Scientist: A loop proline stands out at this site on a VapC toxin family PIN domain ribonuclease, surrounded by helices bearing both hydrophobic and charged side chains. We start with the target and a 94-residue minibinder.

Target: MRFVLDSYAMISFLQREKGFETVKKAMEKSIQKGQKTLMTTVNWGEVYYIIKREEGARVADAMVEIMDTLPVELLPAGREITRQAAALKSEKKMSYADCFAAAAAIMHKAVLITGDKEFKEVEKEIEIEWI

Starting binder: MSRSSSRRERREARREQVEELLEAARELAKNVFALFDKIVSELFGEEGDDDDDDDDDDDEAAKELAKKLVDLLIDLVFKLIDKLIEQARELLRQ

Predicted structure:
């Protein structure tokens, strides 16, 4: 079973908030299977701009360098995932960035880890581990 | 040295310290996670139910010990990452 992290999950890990242990465990389970946890570059960008806005550029730059050390594979926003995300955006009341995380979960048959309640819109389409 | 110059020097020293810590962490994490991938692939990727008829209780015990060692190393790496996050925030916010 593969996992996808959205920005909520990654920020919870980086800031040691509720859900920190769940995100850490997902990365551990992936390593134990010789795999990497997944995250889209769109959701990566959310982490960057949220931290930059809240803590400044130097902290944000440091945090994304730390993210590069994690066993996380970044999925580029290629045409196929973008088409899937856009289809979700047309049907669901979700931000476009959330649609990319959901699209990644669908395409990779992965469990999405998040605490963002907007993902209730896709609970029938994907398996969600709520934090 | 003026008061303004000394303050600038301390700020530069903190930034350099954080950059050194981050570079060391990146190299350590890359090496440790690459080793984990190799060990896990050798331990779990070989579940061929082929003609490996050798009933290796010792081999299974060694695989279990290796799994425990991998879990320990993973936990240590994540503890290091947590410390680096904390240090980076403390040093960069000051």
């Amino acid at each position: 079973m593969r996992f996808v992290l959205d920005s909520y999950a990654m920020i919870s890990f980086l800031q040691r908030e509720k859900g920190f242990e769940t995100v850490k465990k997902a990365m551990e389970k992936s390593i134990q299977k010789g795999q990497k946890t997944l995250m889209t570059t769109v959701n990566w960008g959310e982490v960057y701009y949220i931290i930059k806005r809240e803590e400044g550029a130097r902290v944000a730059d440091a945090m994304v360098e730390i993210m590069d050390t994690l066993p996380v594979e970044l999925l580029p926003a290629g045409r196929e995932i973008t088409r899937q995300a856009a289809a979700l955006k047309s049907e669901k009341k979700m931000s476009y960035a959330d649609c990319f995380a959901a699209a990644a979960a669908i395409m990779h048959k992965a469990v999405l880890i998040t605490g963002d309640k907007e993902f209730k819109e896709v609970e029938k389409e994907i398996e969600i581990e709520w934090i | 040295m003026s008061r303004s110059s000394s303050r600038r020097e301390r700020r530069e020293a903190r930034r350099e310290q954080v950059e050194e810590l981050l570079e060391a962490a990146r190299e350590l994490a890359k090496n440790v996670f690459a080793l984990f991938d190799k060990i896990v692939s050798e331990l779990f990727g070989e579940e061929g139910d082929d003609d490996d008829d050798d009933d290796d209780d010792d081999d299974e015990a060694a695989k279990e010990l290796a799994k425990k060692l991998v879990d320990l190393l993973i936990d240590l790496v994540f503890k290091l990452i947590d410390k680096l996050i904390e240090q980076a925030r403390e040093l960069l916010r000051q």

How does the binder meet that proline?

Colleague: Its F33 and F78, one from each helix, both rest against it, at target position P71. All structures here, and all verdicts on whether binding rises, falls or holds, are computed rather than measured.

Scientist: What does the binder substitution I74V do?

Colleague: Predicted affinity is about unchanged, so the starting design stays. I74 lies against the target's E28 and I31. Valine is a carbon shorter, but this candidate's placement is uncertain, so whether it keeps those contacts is unclear.

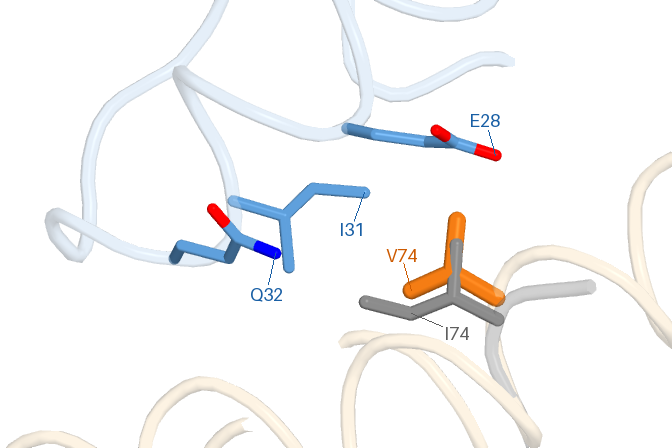
I74V near target E28, I31 and Q32, with the old side chain gray, the new one orange and target residues blue. These views use one predicted model apiece and draw its polar contacts as dashes; the text counts only contacts that most of the models share.

Scientist: And L22I, in the first helix?

Colleague: The modelled interface improves, making this the best design so far. Leucine touches target A62 and I66; isoleucine keeps both and adds E65, while binder L84 also meets I66. Branching nearer the backbone may suit this patch without sacrificing hydrophobic character.

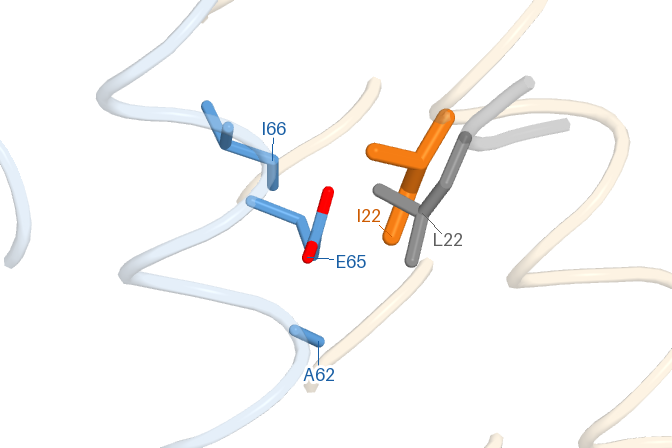
L22I with target A62, E65 and I66.

Scientist: What about F78R, in the second helix?

Colleague: Predicted affinity decreases sharply, and the substitution is dropped. F78 nestles among target F13, K24, M27, E28, I31 and P71. The arginine candidate cannot be placed reliably, but putting a charge where a ring meets so much nonpolar surface is probably costly.

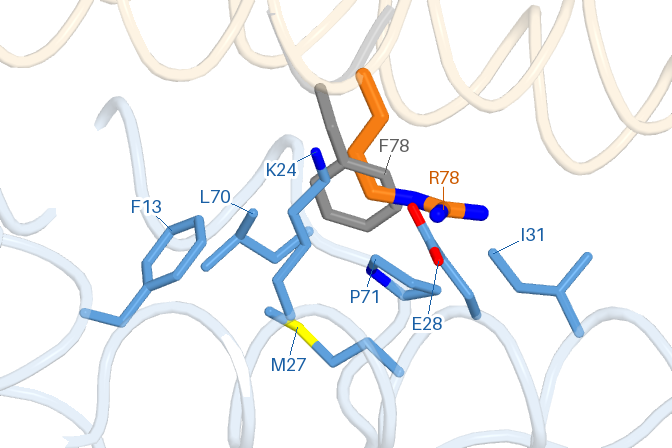
F78R laid onto the earlier design's pose, with target F13, K24, M27, E28, I31 and P71.

Scientist: Suppose F78R comes with D82N?

Colleague: That is expected to be a weaker binder than the best design so far, and neither is kept. Besides losing the ring, it removes the charge with which D82 forms a salt bridge to target R16, beside F20. The pose is again uncertain, so I cannot say what asparagine does there.

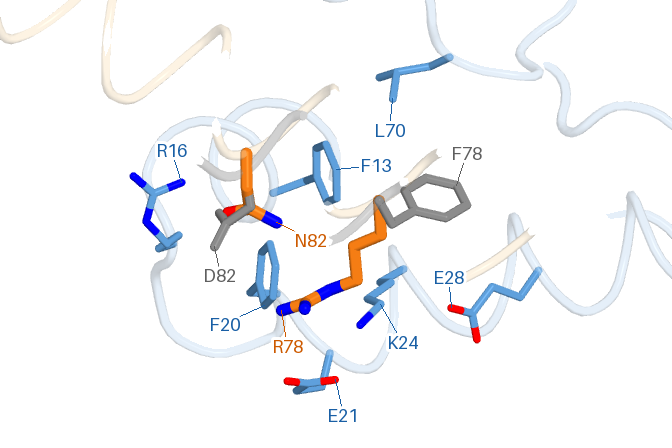
F78R and D82N laid onto the earlier design's pose, with target F13, R16, F20, K24 and E28.

Scientist: How does D75R with L84A fare?

Colleague: The modelled interaction holds about steady, so neither is adopted. Binder D75 pairs with target K24 but sits near the like-charged E28. Arginine makes no lasting contact, so attraction and repulsion may disappear together. Alanine at 84 still touches target I66, while binder R89 loses its hydrogen bond to the target's L14 backbone.

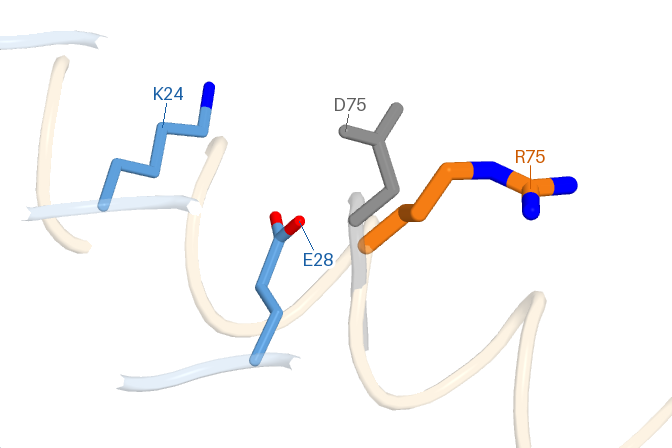
D75R with target K24 and E28.

Scientist: And R11L together with L84R?

Colleague: The modelled interface deteriorates badly, and both are discarded. Binder R11 lies against the similarly charged target R58, and L84 against I66. Placing a charge beside that isoleucine could outweigh any relief of repulsion, but with two substitutions and no dependable pose, the cause stays open.

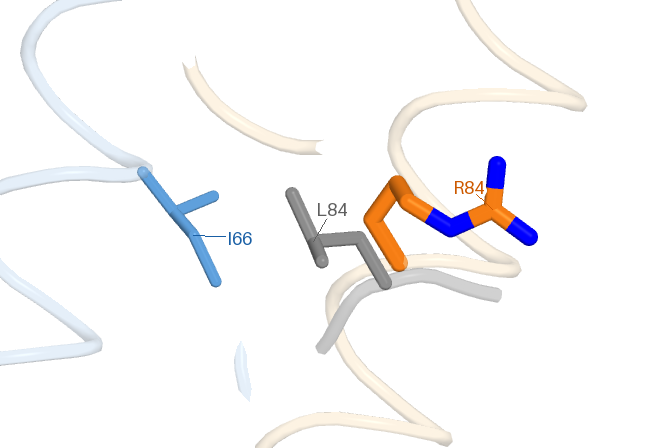
L84R with target I66.

Scientist: What happens with D82E and R89Y?

Colleague: Predicted affinity increases, and both enter the best design so far. The longer glutamate keeps the salt bridge to target R16 and adds one to K24, which binder D75 gives up. R89 pairs with target E55, hydrogen-bonds to the L14 backbone and touches M63. Tyrosine instead hydrogen-bonds to Q15 and lies against E55, V59 and M63. A ring with a polar tip plausibly suits that mixed surface, though either substitution could be responsible.

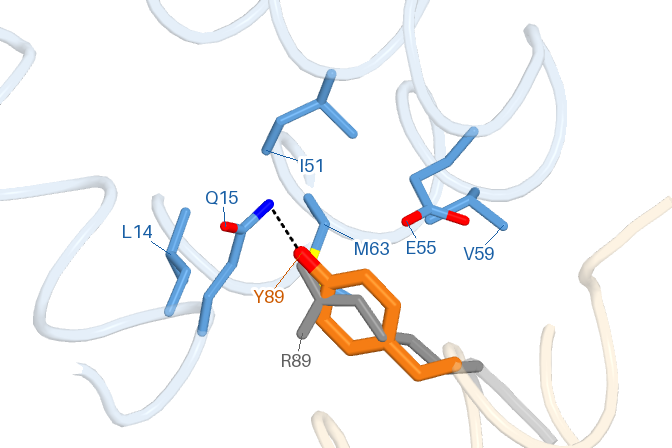
R89Y with target L14, Q15, E55, V59 and M63.

Scientist: What of E12W with I22Y?

Colleague: The modelled interaction gets weaker, so the pair is left behind. Binder E12 loses its salt bridge to target R58, and position 22 loses its packing on E65 and I66. Neither aromatic finds a steady partner, which suggests that bulk alone cannot replace a matched charge or shape.

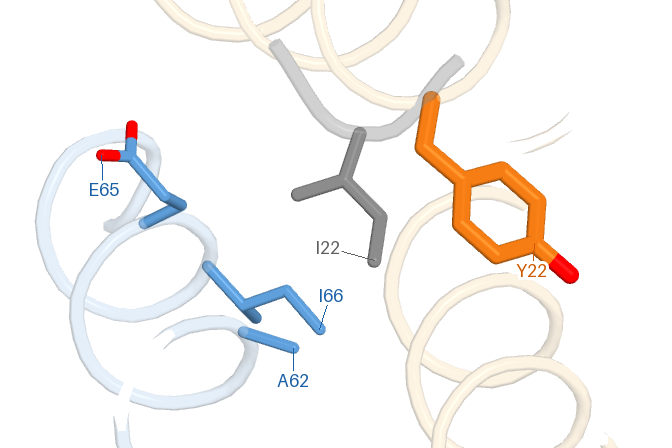
I22Y with target A62, E65 and I66.

Scientist: And F33W with K67R?

Colleague: This candidate is expected to be a stronger binder and becomes the best design so far. Tryptophan keeps the phenylalanine's contacts with target I31 and P71, reaches L70, and hydrogen-bonds to the T69 backbone, which its ring NH makes possible. Binder K67 has no stable partner, whereas arginine hydrogen-bonds to the target's Q32 backbone. Both additions look useful, but their shares cannot be separated.

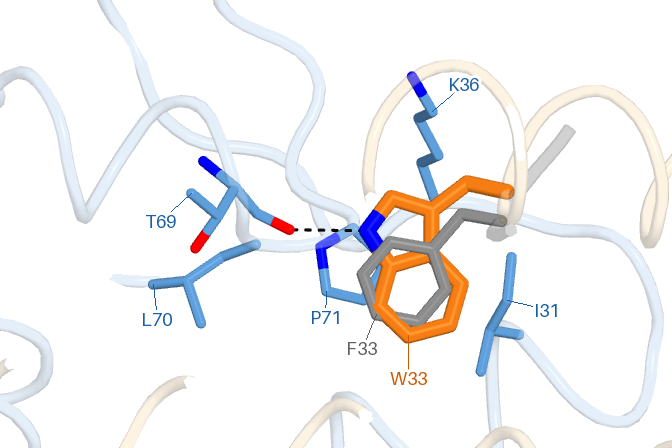
F33W with target I31, T69, L70 and P71.

Scientist: What does I74M do?

Colleague: It leaves predicted affinity essentially level and is not retained. Methionine covers the same target residues as isoleucine: E28, I31 and Q32. Elsewhere, binder R26 gains a salt bridge to target E65, and binder E82 loses its packing against target K24.

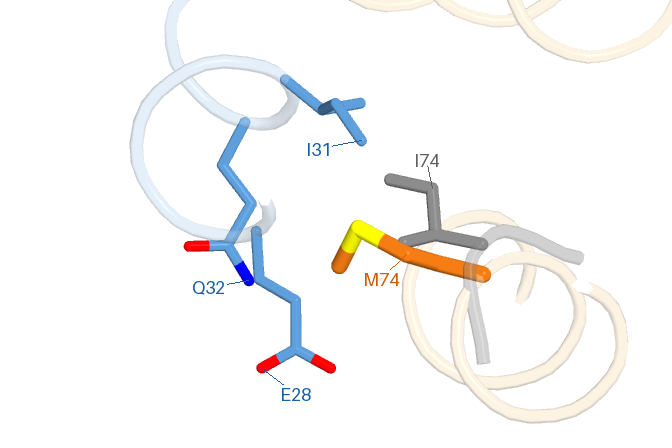
I74M with target E28, I31 and Q32.

Scientist: How about F44L and L92K?

Colleague: Predicted affinity decreases steeply, so neither goes forward. Binder position 44 has no steady target contact with either residue. L92 rests on target R58 and V59, whereas lysine leaves them for a salt bridge with E55, and binder Y89 loses its hydrogen bond to target Q15. An exposed ion pair may poorly repay the lost packing, although F44L could also affect the binder's fold.

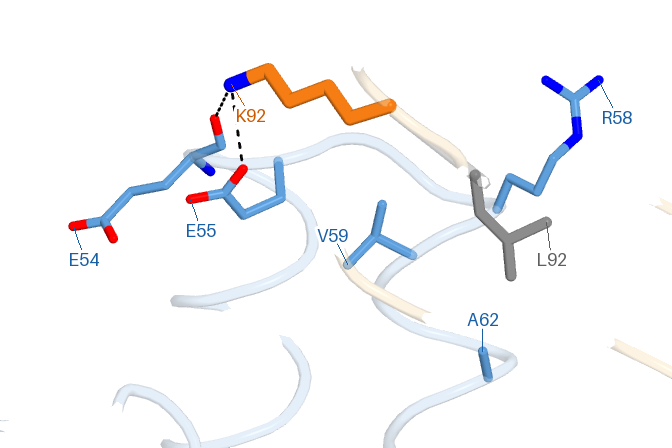
L92K with target E55, R58 and V59.

Scientist: And E23S by itself?

Colleague: The modelled interface is much the same, and E23 stays. That glutamate only grazes target E65, while serine hydrogen-bonds to it. Such a bond may gain little because water can satisfy both groups too.

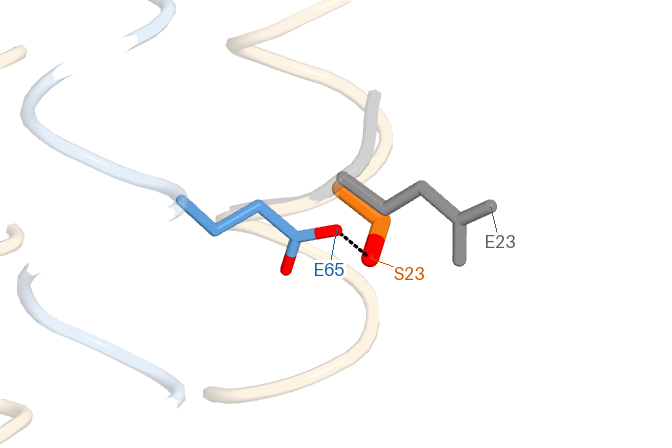
E23S with target E65.

Scientist: What if K30N accompanies I74M?

Colleague: Expected binding hardly moves, so the best design so far stands. Binder K30 has no regular partner, and asparagine adds a hydrogen bond to the target's D68 backbone. Methionine again meets target E28, I31 and Q32. Since I74M alone is also neutral, the new bond seems to add little.

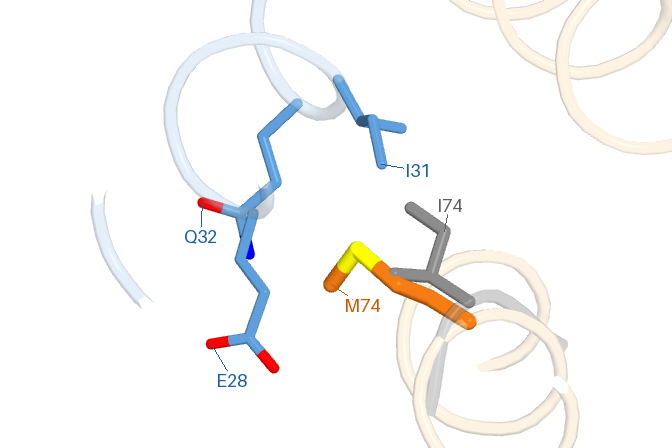
I74M with target E28, I31 and Q32.

Scientist: What comes of A25Y?

Colleague: The modelled interaction gets much weaker, so alanine remains. It just brushes target T69, and tyrosine establishes no steady contact. Meanwhile, binder W33 loses target L70 and binder I81 loses T69. I infer that the ring is too large here and disturbs its neighbours' packing.

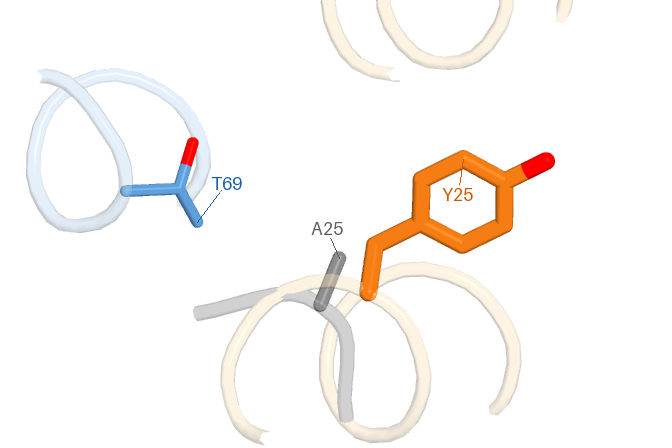
A25Y with target T69.

Scientist: And K30N paired with L84M?

Colleague: The modelled interface deteriorates, and the pair is set aside. Asparagine, replacing the unengaged lysine, scarcely reaches target D68 this time. Methionine packs against target I66, which L84 now only skims, while binder E82 loses its packing on target K24. These contacts do not clearly explain the decline.

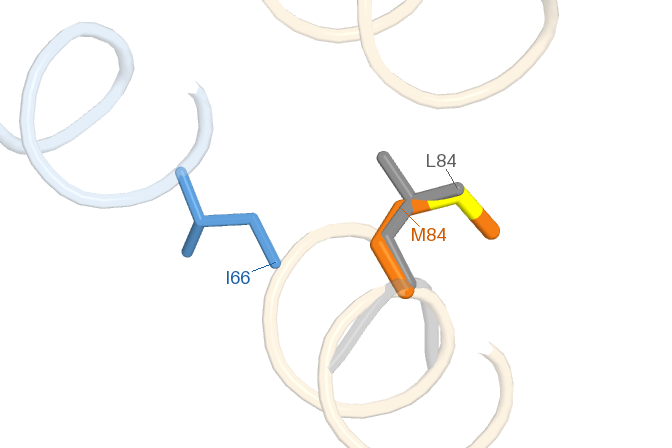
L84M with target I66.

Scientist: What about E27K with K30N?

Colleague: Predicted affinity stays roughly where it is, and neither is taken up. Binder position 27 has no consistent target contact with either charge. Asparagine at 30 again hydrogen-bonds to the target's D68 backbone, with no evident benefit.

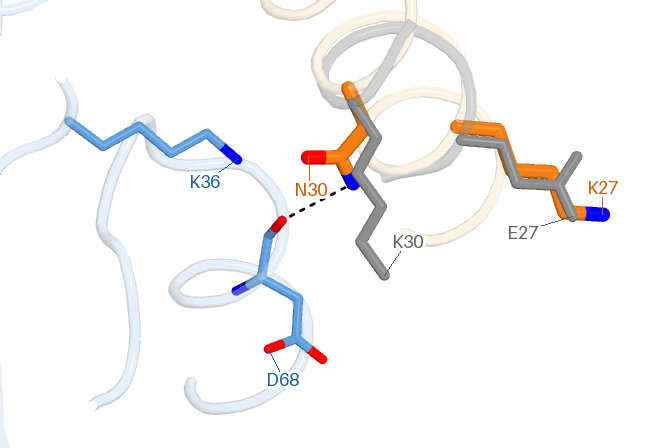
K30N and E27K with target K36 and D68.

Scientist: Which design comes out best overall?

Colleague: The one carrying L22I, D82E, R89Y, F33W and K67R. It is expected to be a much stronger binder than the start, and its interface is predicted with confidence.

Final binder: MSRSSSRRERREARREQVEELIEAARELAKNVWALFDKIVSELFGEEGDDDDDDDDDDDEAAKELARKLVDLLIDLVFKLIEKLIEQAYELLRQ

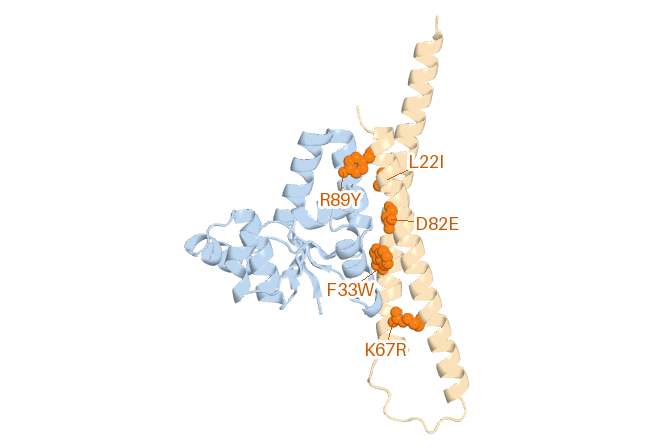
The whole final complex, with the target pale blue, the binder pale orange and side chains that differ from the start as orange spheres.

Scientist: So what does this target want from a binder?

Colleague: The predictions favor a hydrophobic core with well-placed polar groups around it. On the binder, that means phenylalanine at 78 against target F13, M27 and P71, isoleucine at 22 against I66, and leucine at 92 against R58 and V59. Binder I81 and I85 fill out the core, though neither is varied here. Position 74 accepts isoleucine or methionine, and apparently valine.

With the caveat that they arrive in pairs, the predictions also favor tryptophan at 33 and arginine at 67, which bond to the target's backbone, and glutamate at 82 and tyrosine at 89, which reach target R16 and K24, and Q15, respectively.

They argue against arginine at 78 and a bulky ring at 25. Less certainly, they discourage positive charge at 84 or 92, methionine at 84, and large aromatics at 12 or 22. Extra hydrogen bonds from binder positions 23 and 30 bring no clear predicted gain.